The target is a Knr4/Smi1-like domain-containing protein from Alphaproteobacteria.

Target sequence: MLEGRDWYAVSGATAEALTQLRMVAPESLPARYLNLLAFSDGGEGPLAVQPYNLCLDSAMTVAETINSENNGQADLQGFLIFGSNGGGEYLAFDTREEAPWPVVVIDMVAGGNSASVIAPDFDAFYDRIGFEAEVA

Starting nanobody, with both chains numbered sequentially rather than by an antibody scheme: QVQLVESGGGLVQAGGTLKLSCAASGSISEFISMAWYRQAPGKQRELVASILRFGFKNYADSVKGRFTISKDNAENTLYLRMNSLKPEDTAVYYCKAFGYGLGRYYGYWGQGTQVTVSS

The two are predicted to dock like this:
Amino acid sequence: MLEGRDWYAVSGATAEALTQLRMVAPESLPARYLNLLAFSDGGEGPLAVQPYNLCLDSAMTVAETINSENNGQADLQGFLIFGSNGGGEYLAFDTREEAPWPVVVIDMVAGGNSASVIAPDFDAFYDRIGFEAEVA
Amino acid sequence: QVQLVESGGGLVQAGGTLKLSCAASGSISEFISMAWYRQAPGKQRELVASILRFGFKNYADSVKGRFTISKDNAENTLYLRMNSLKPEDTAVYYCKAFGYGLGRYYGYWGQGTQVTVSS
């Protein structure tokens, strides 16, 4: 899990935390994402694609966000937020699509209409975690 | 609600050094990130440097090697050490904090501190 990558790890999610997340989340949560949380229940590092940082939300933070329906922000319906860039952008699964869900970036001010696909699924997104972006 | 107050700005000659501080009215240890932004007259506000909760740092290309971001969780203060200052660094510098609580992401901004670099 993220071996040899630039990642500031924390303790992995407990089985109870992952169970709470699975109880409220859609059944199609990617296995790689759940394994990442089991390895590091949060944490941070560079991302090789826009938005260039991943601040991973803990399993319990994600469960809270689902239960609050993205804190009542209706324009975010259909997005499962799992993190941010720490600088005004959400990282989310686009659950409006069939699984495996695309990973999108969402501008926090512009909201759901700003959603832009950055990976076709979480496995593709995972390959970008912990690497600096290439110089264009 | 957290308030952020910047200080340490001023007038300095090119090649000089300044250290900016951003004092928070509450704990900074749980913020997802803190950052310095700057805005020069007639330009958009731009990111200068950020520090994530666990210490990962980012810098704008224009300041890499000259500026250092740091924070002190015990003193609830964010810093920006600016070395080798250039006239192009002249701007209002803003502190930003970004966090999560009660199912919601929150951002807080300071009021800014002026940095002026004379040639």

Every structure and binding outcome here came from computation, not experiment.

## Variant 1: G103H

The predicted interface with G103H was worse than that of the incumbent, the best design so far. Gly103, in the binder's CDR3, had only grazed the target. Histidine packed against the target's helical Glu64 and hydrogen-bonded to it, but the binder's Tyr100 lost its hydrogen bonds to the target's Thr61 and Thr65. The new contact may have come at the expense of a nearby residue's fit.

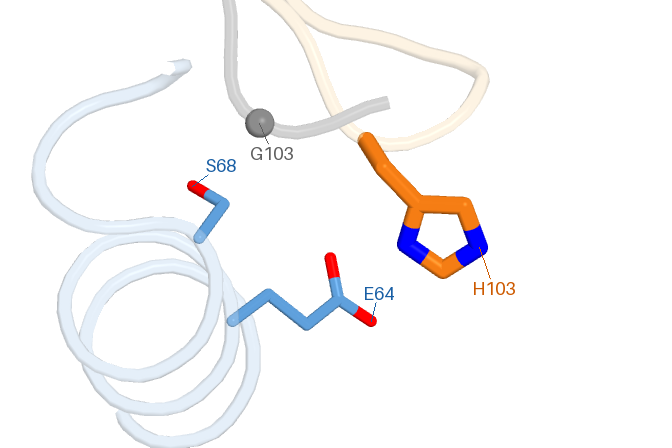
G103H beside Glu64 and Ser68, with the old side chain in gray, the new one in orange and target residues in blue. Each close-up shows one of several predicted models, with close polar atoms joined by dashes; the text counts only contacts that most of the models share.

## Variant 2: Y105P

When Y105P was made, predicted binding was poorer. Tyr105 in CDR3 had hydrogen-bonded to the target's Asp57 and packed against Asp57, Ile81 and Tyr90. Proline touched only the target's Met108, and the binder's Tyr100 lost its hold on the target's Thr61. Proline has neither tyrosine's reach nor its hydroxyl, which probably explained the loss.

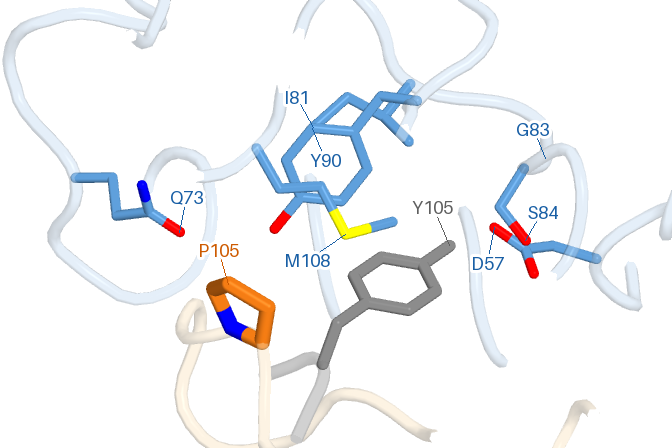
Y105P among target residues including Asp57, Ile81, Tyr90 and Met108.

## Variant 3: Y100K

The computed verdict on Y100K was that binding worsened. Lysine gave up this CDR3 position's contacts with the target's Thr61 and Thr65 for a salt bridge to Asp57, while the binder's Tyr105 lost its own hydrogen bond to that aspartate. The charge pair apparently could not replace a ring resting on the helix.

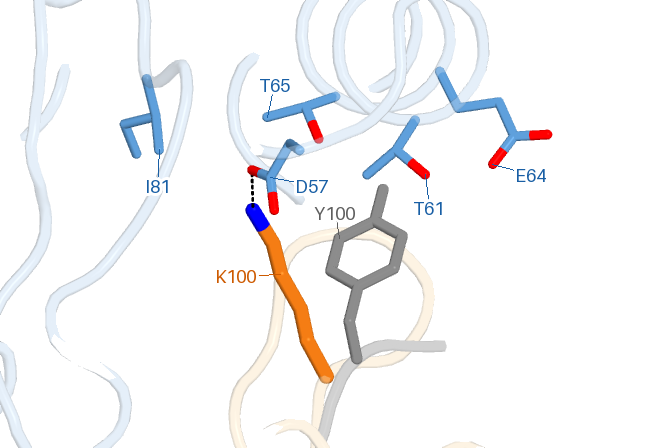
Y100K with the target's Asp57, Thr61, Glu64 and Thr65.

## Variant 4: F54I

With F54I in place, the target was predicted to be engaged far worse than by the incumbent. Phe54 in CDR2 had lain against the target's Tyr8, Val10, Gly43 and Glu44, with a backbone hydrogen bond to Glu44. The variant could not be placed reliably. Isoleucine is hydrophobic too, but its branched shape may have been a poor substitute for a flat ring.

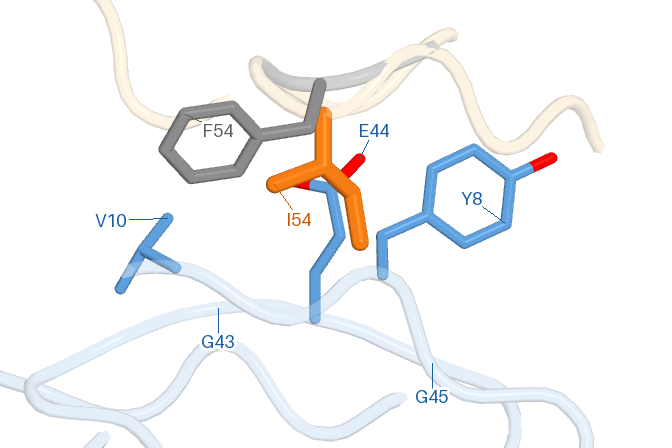
F54I laid onto the earlier design's pose, near the target's Tyr8, Val10, Gly43 and Glu44.

## Variant 5: L52R

The modelled interface with L52R was far worse than the incumbent's. Leu52 in CDR2 had nestled against Glu44, Asn53 and Cys55 on the target's strands, and arginine left no trustworthy binding pose. Despite the nearby glutamate, this spot probably had no room for a long, charged side chain.

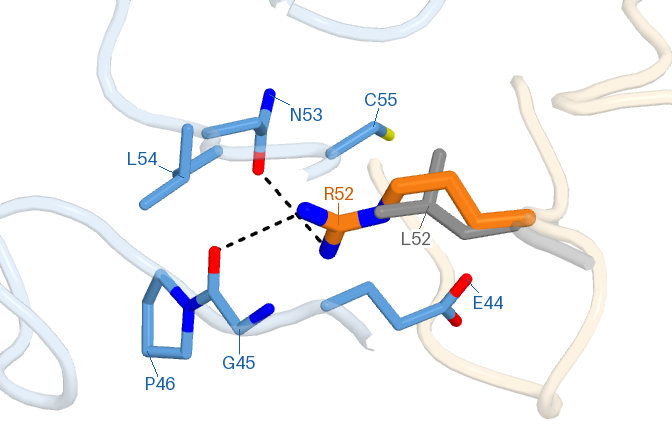
L52R with the target's Glu44, Asn53 and Cys55.

## Variant 6: N58W

Once N58W was made, binding was expected to be better. Asn58 in CDR2 had hydrogen-bonded to the target's Asn53, whereas tryptophan packed against the target's Tyr52. Elsewhere, the binder's Tyr37 gained a hydrogen bond to the backbone of the target's Gly87, and a few contacts lapsed. Aromatic packing plausibly offered more than the small polar contact had. This variant became the incumbent.

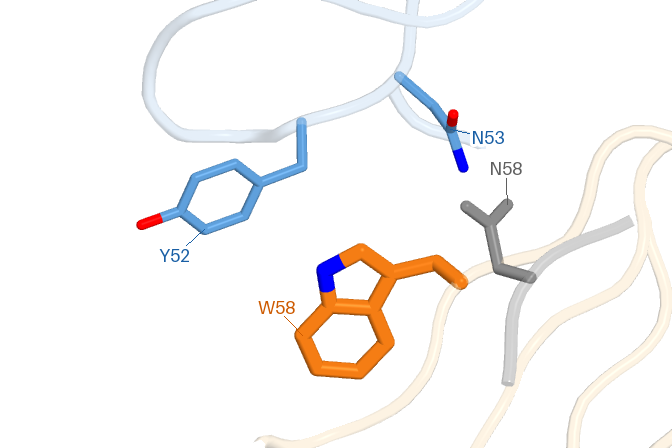
N58W beside the target's Tyr52 and Asn53.

## Variant 7: R53Y

For R53Y, the predicted verdict was a large decline in binding. Both arginine and tyrosine at this CDR2 position made only a backbone hydrogen bond to the target's Glu44. The binder's Tyr37 lost its new bond and Tyr105 lost some packing, but the contacts did not readily explain so steep a fall. Arginine's positive charge may have suited this acidic target.

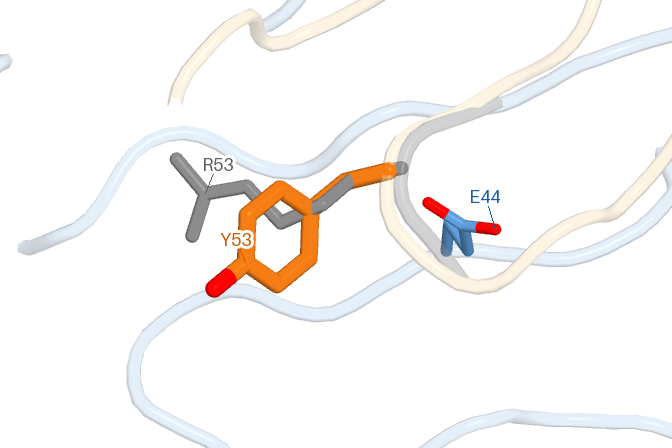
R53Y next to the target's Glu44.

## Variant 8: I32L

With I32L, the modelled binder engaged the target less well than the incumbent did. Ile32 in CDR1 had packed against the target's Cys55, which leucine only brushed. The two side chains are isomers, so the position of the branch probably mattered.

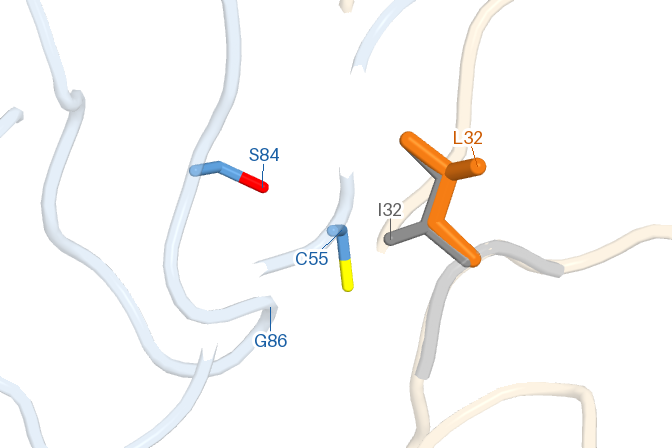
I32L with the target's Cys55, Ser84 and Gly86.

## Variant 9: F56R

The computed interface with F56R was about equal to the incumbent's. Phe56 in CDR2 had packed against the target's Asp6, Glu44, Gly45 and Pro46. Arginine kept the last two contacts and the backbone bond to Glu44, adding a hydrogen bond to the target's Asn53 and a salt bridge to Glu132. Polar gains seemed to balance lost packing, and phenylalanine stayed.

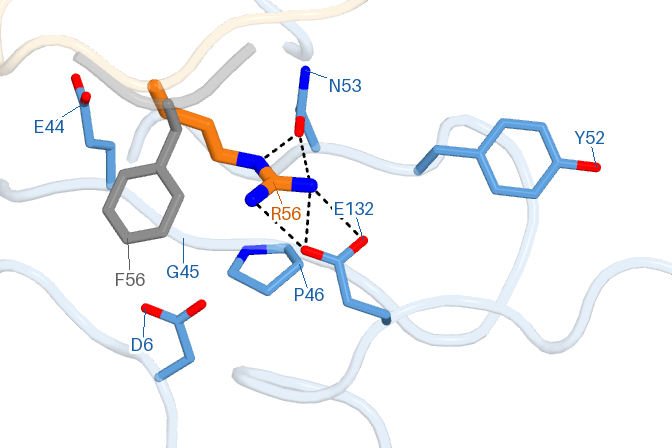
F56R among the target's Asp6, Glu44, Pro46, Asn53 and Glu132.

## Variant 10: F54L

When F54L was introduced, expected binding was poorer. Leucine preserved the ring's contacts with the target's Tyr8, Val10 and Glu44 and also touched Gly43, although the binder's Leu52 came away from the target's Asn53. Reaching the same partners was apparently not the same as covering them with an aromatic face.

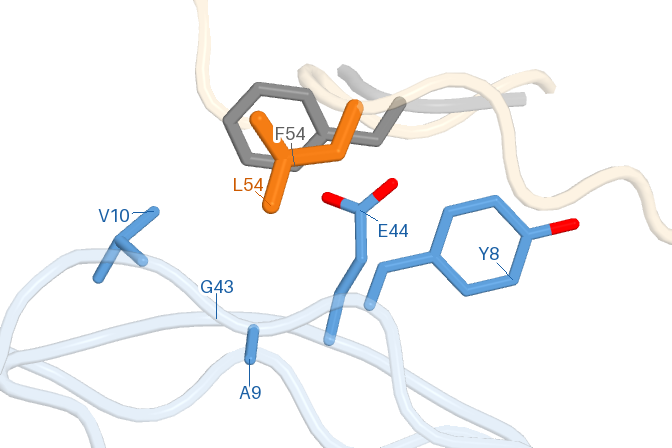
F54L with the target's Tyr8, Val10, Gly43 and Glu44.

## Variant 11: R53H and Y105H

The computed verdict on R53H together with Y105H was much weaker binding. The binder's His53 kept the backbone bond to the target's Glu44. His105 still hydrogen-bonded to the target's Asp57 and touched Tyr90, but no longer packed against Asp57. Losing the positive charge, shrinking the ring, or both could have been responsible.

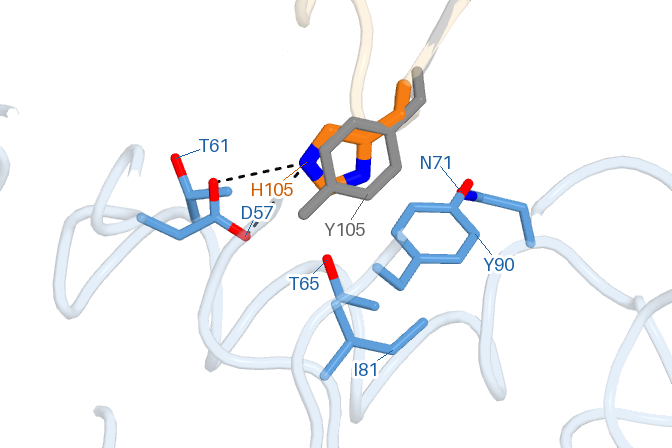
Y105H with target residues including Asp57, Ile81 and Tyr90.

## Variant 12: G55S

With G55S in place, the target was predicted to be engaged better than by the incumbent. Glycine and serine at this CDR2 position made the same backbone hydrogen bond to the target's Glu44, so contacts did not account for the gain. Serine may have steadied the loop by limiting its flexibility. The mutation joined N58W in the incumbent.

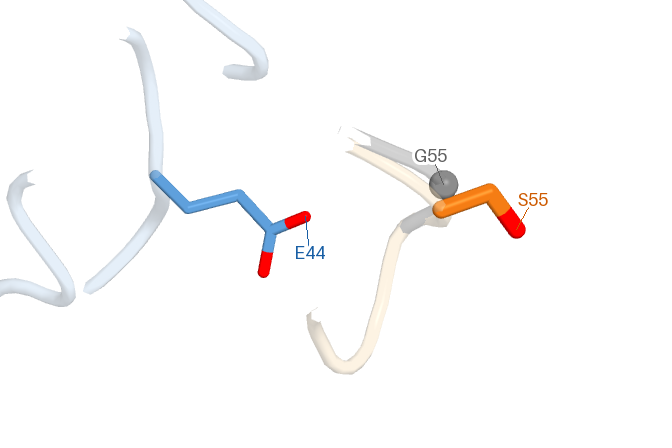
G55S beside the target's Glu44.

## Variant 13: F54L with Ser55 present

The predicted interface with F54L was far worse than the new incumbent's. This time leucine kept the target's Tyr8 and Glu44 but missed Val10, and the binder's Leu52 again lost contact with the target's Asn53. The preference for phenylalanine thus held in both backgrounds, probably because its ring spanned this patch better.

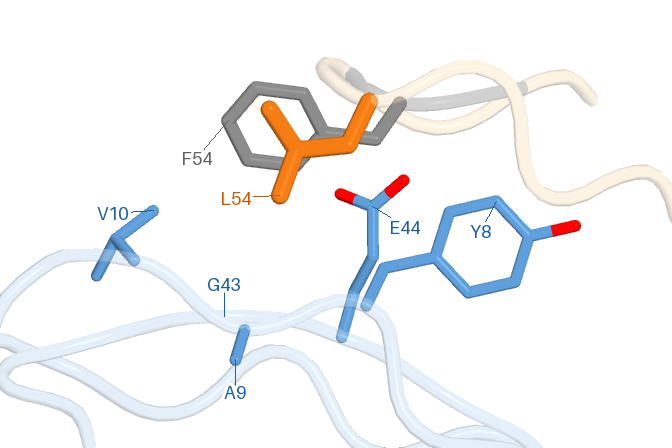
F54L in the Ser55 background, near the target's Tyr8, Val10 and Glu44.

## Variant 14: Y100F and G103N

When Y100F and G103N were made together, predicted binding was better. In this incumbent, Tyr100 had packed against the target's Thr61 and hydrogen-bonded to Glu64; phenylalanine packed against both. Asn103 retained glycine's backbone bond to the target's Asn71 and added packing on Glu64, while the binder's Lys57 gained a backbone bond to the target's Asn53. CDR3 may have sat more snugly on the helix, though neither mutation could be credited separately. Both were carried forward.

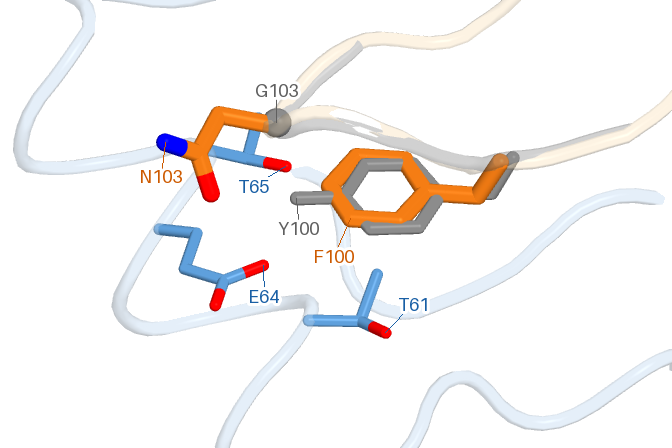
Y100F and G103N with the target's Thr61, Glu64 and Thr65.

## Variant 15: F56P

The modelled verdict on F56P was a steep loss of binding. Phe56 had covered the target's Asp6 and Glu44 through Pro46, and the variant had no dependable pose. Both phenylalanine and arginine had made a backbone bond to Glu44 here. Proline lacks an amide hydrogen and constrains the backbone, so it may have disrupted that arrangement.

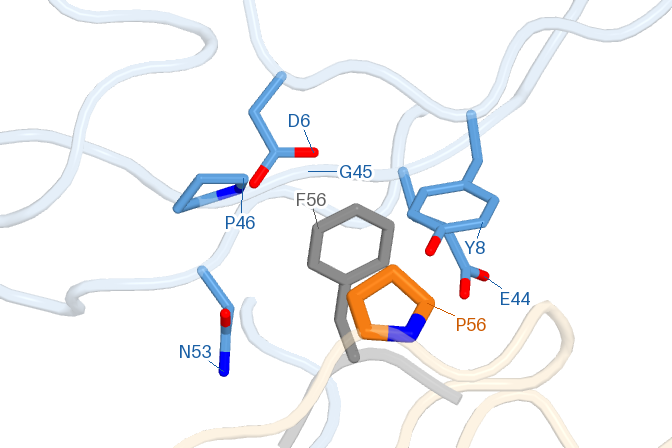
F56P near the target's Asp6, Glu44, Gly45 and Pro46.

## Variant 16: Y105D

With Y105D, the binder was expected to engage the target far less well than the incumbent. Aspartate kept none of tyrosine's contacts with the target's Asp57, Asn71, Ile81 and Tyr90. The pose shifted, and the binder's Phe100 left the target helix. Lost ring packing and repulsion from Asp57 were both plausible causes.

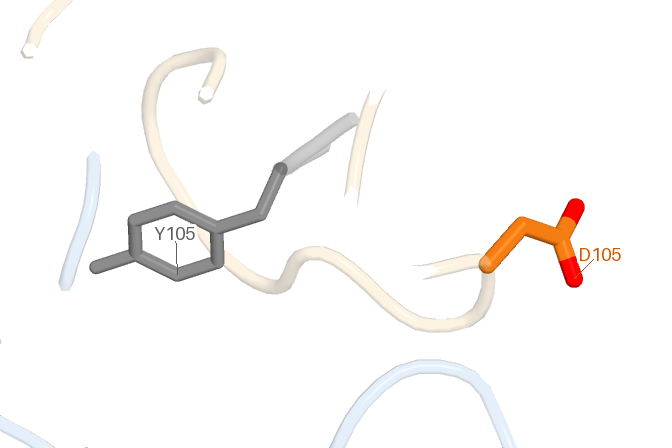
Y105D with the old binder laid onto the new pose, where no target residue is near enough to draw.

## Variant 17: F100D

The computed interface with F100D was far worse than the incumbent's. Phe100 had rested on the target's Thr61 and Glu64, but aspartate found no stable partner. The binder moved, and its Asn103 lost the target's Glu64 and Asn71. A short acidic side chain was probably ill suited to a helix that already presented a glutamate.

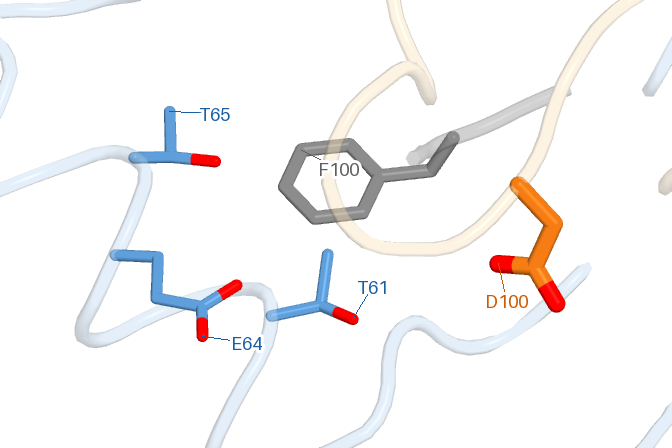
F100D with the target's Thr61, Glu64 and Thr65.

## Variant 18: R53K

When R53K was made, predicted binding was comparable, and arginine was retained. Lysine made the same backbone bond to the target's Glu44. Set beside the tyrosine variant, this suggested that a flexible, positive side chain mattered here even without a salt bridge.

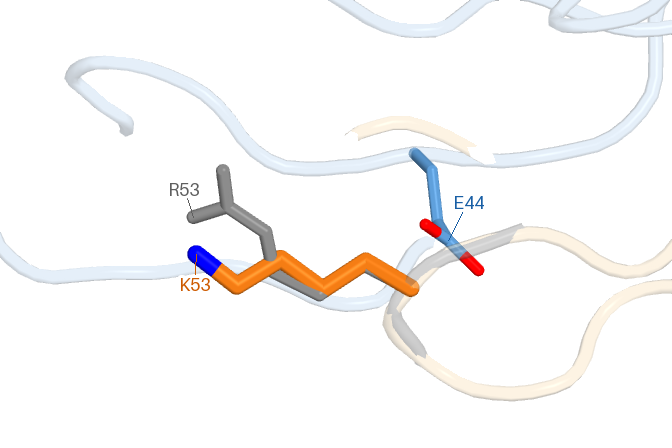
R53K next to the target's Glu44.

## The final design

The best design carried G55S, N58W, Y100F and G103N. Its interface was modelled with confidence, and it was predicted to bind far better than the starting nanobody.

Final sequence: QVQLVESGGGLVQAGGTLKLSCAASGSISEFISMAWYRQAPGKQRELVASILRFSFKWYADSVKGRFTISKDNAENTLYLRMNSLKPEDTAVYYCKAFGFGLNRYYGYWGQGTQVTVSS

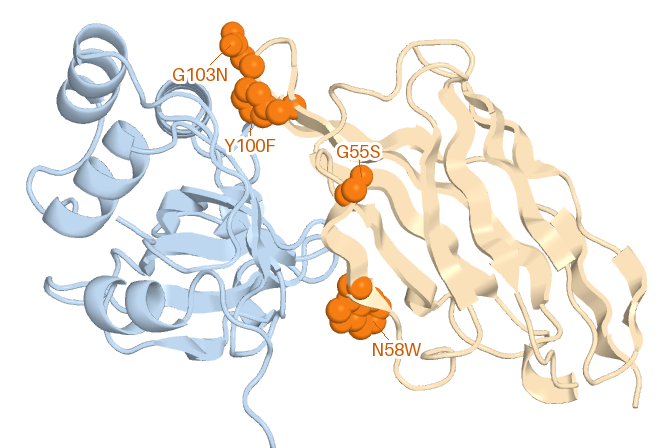
The final complex, with the target in pale blue, the binder in pale orange and side chains that differ from the start as orange spheres.

The predictions favored a CDR2 whose residues 53 to 56 made backbone hydrogen bonds to the target's Glu44. Around those bonds, they preferred Leu52 against the target's strands, arginine or lysine at 53, Phe54 over the target's Tyr8 and Val10, and serine at 55. Position 56 accepted phenylalanine or arginine, and Trp58 did well against the target's Tyr52. In CDR1, isoleucine at 32 suited the target's Cys55 better than leucine.

In CDR3, the predictions favored an aromatic ring at 100 on the target's Thr61 and Glu64, best as Phe100 paired with Asn103, and Tyr105 reaching the target's Asp57, Ile81 and Tyr90. They disfavored aspartate at 100 or 105, lysine at 100, proline at 56 or 105, and histidine at 103. Arginine at 52, tyrosine at 53, and leucine or isoleucine at 54 were also choices to avoid.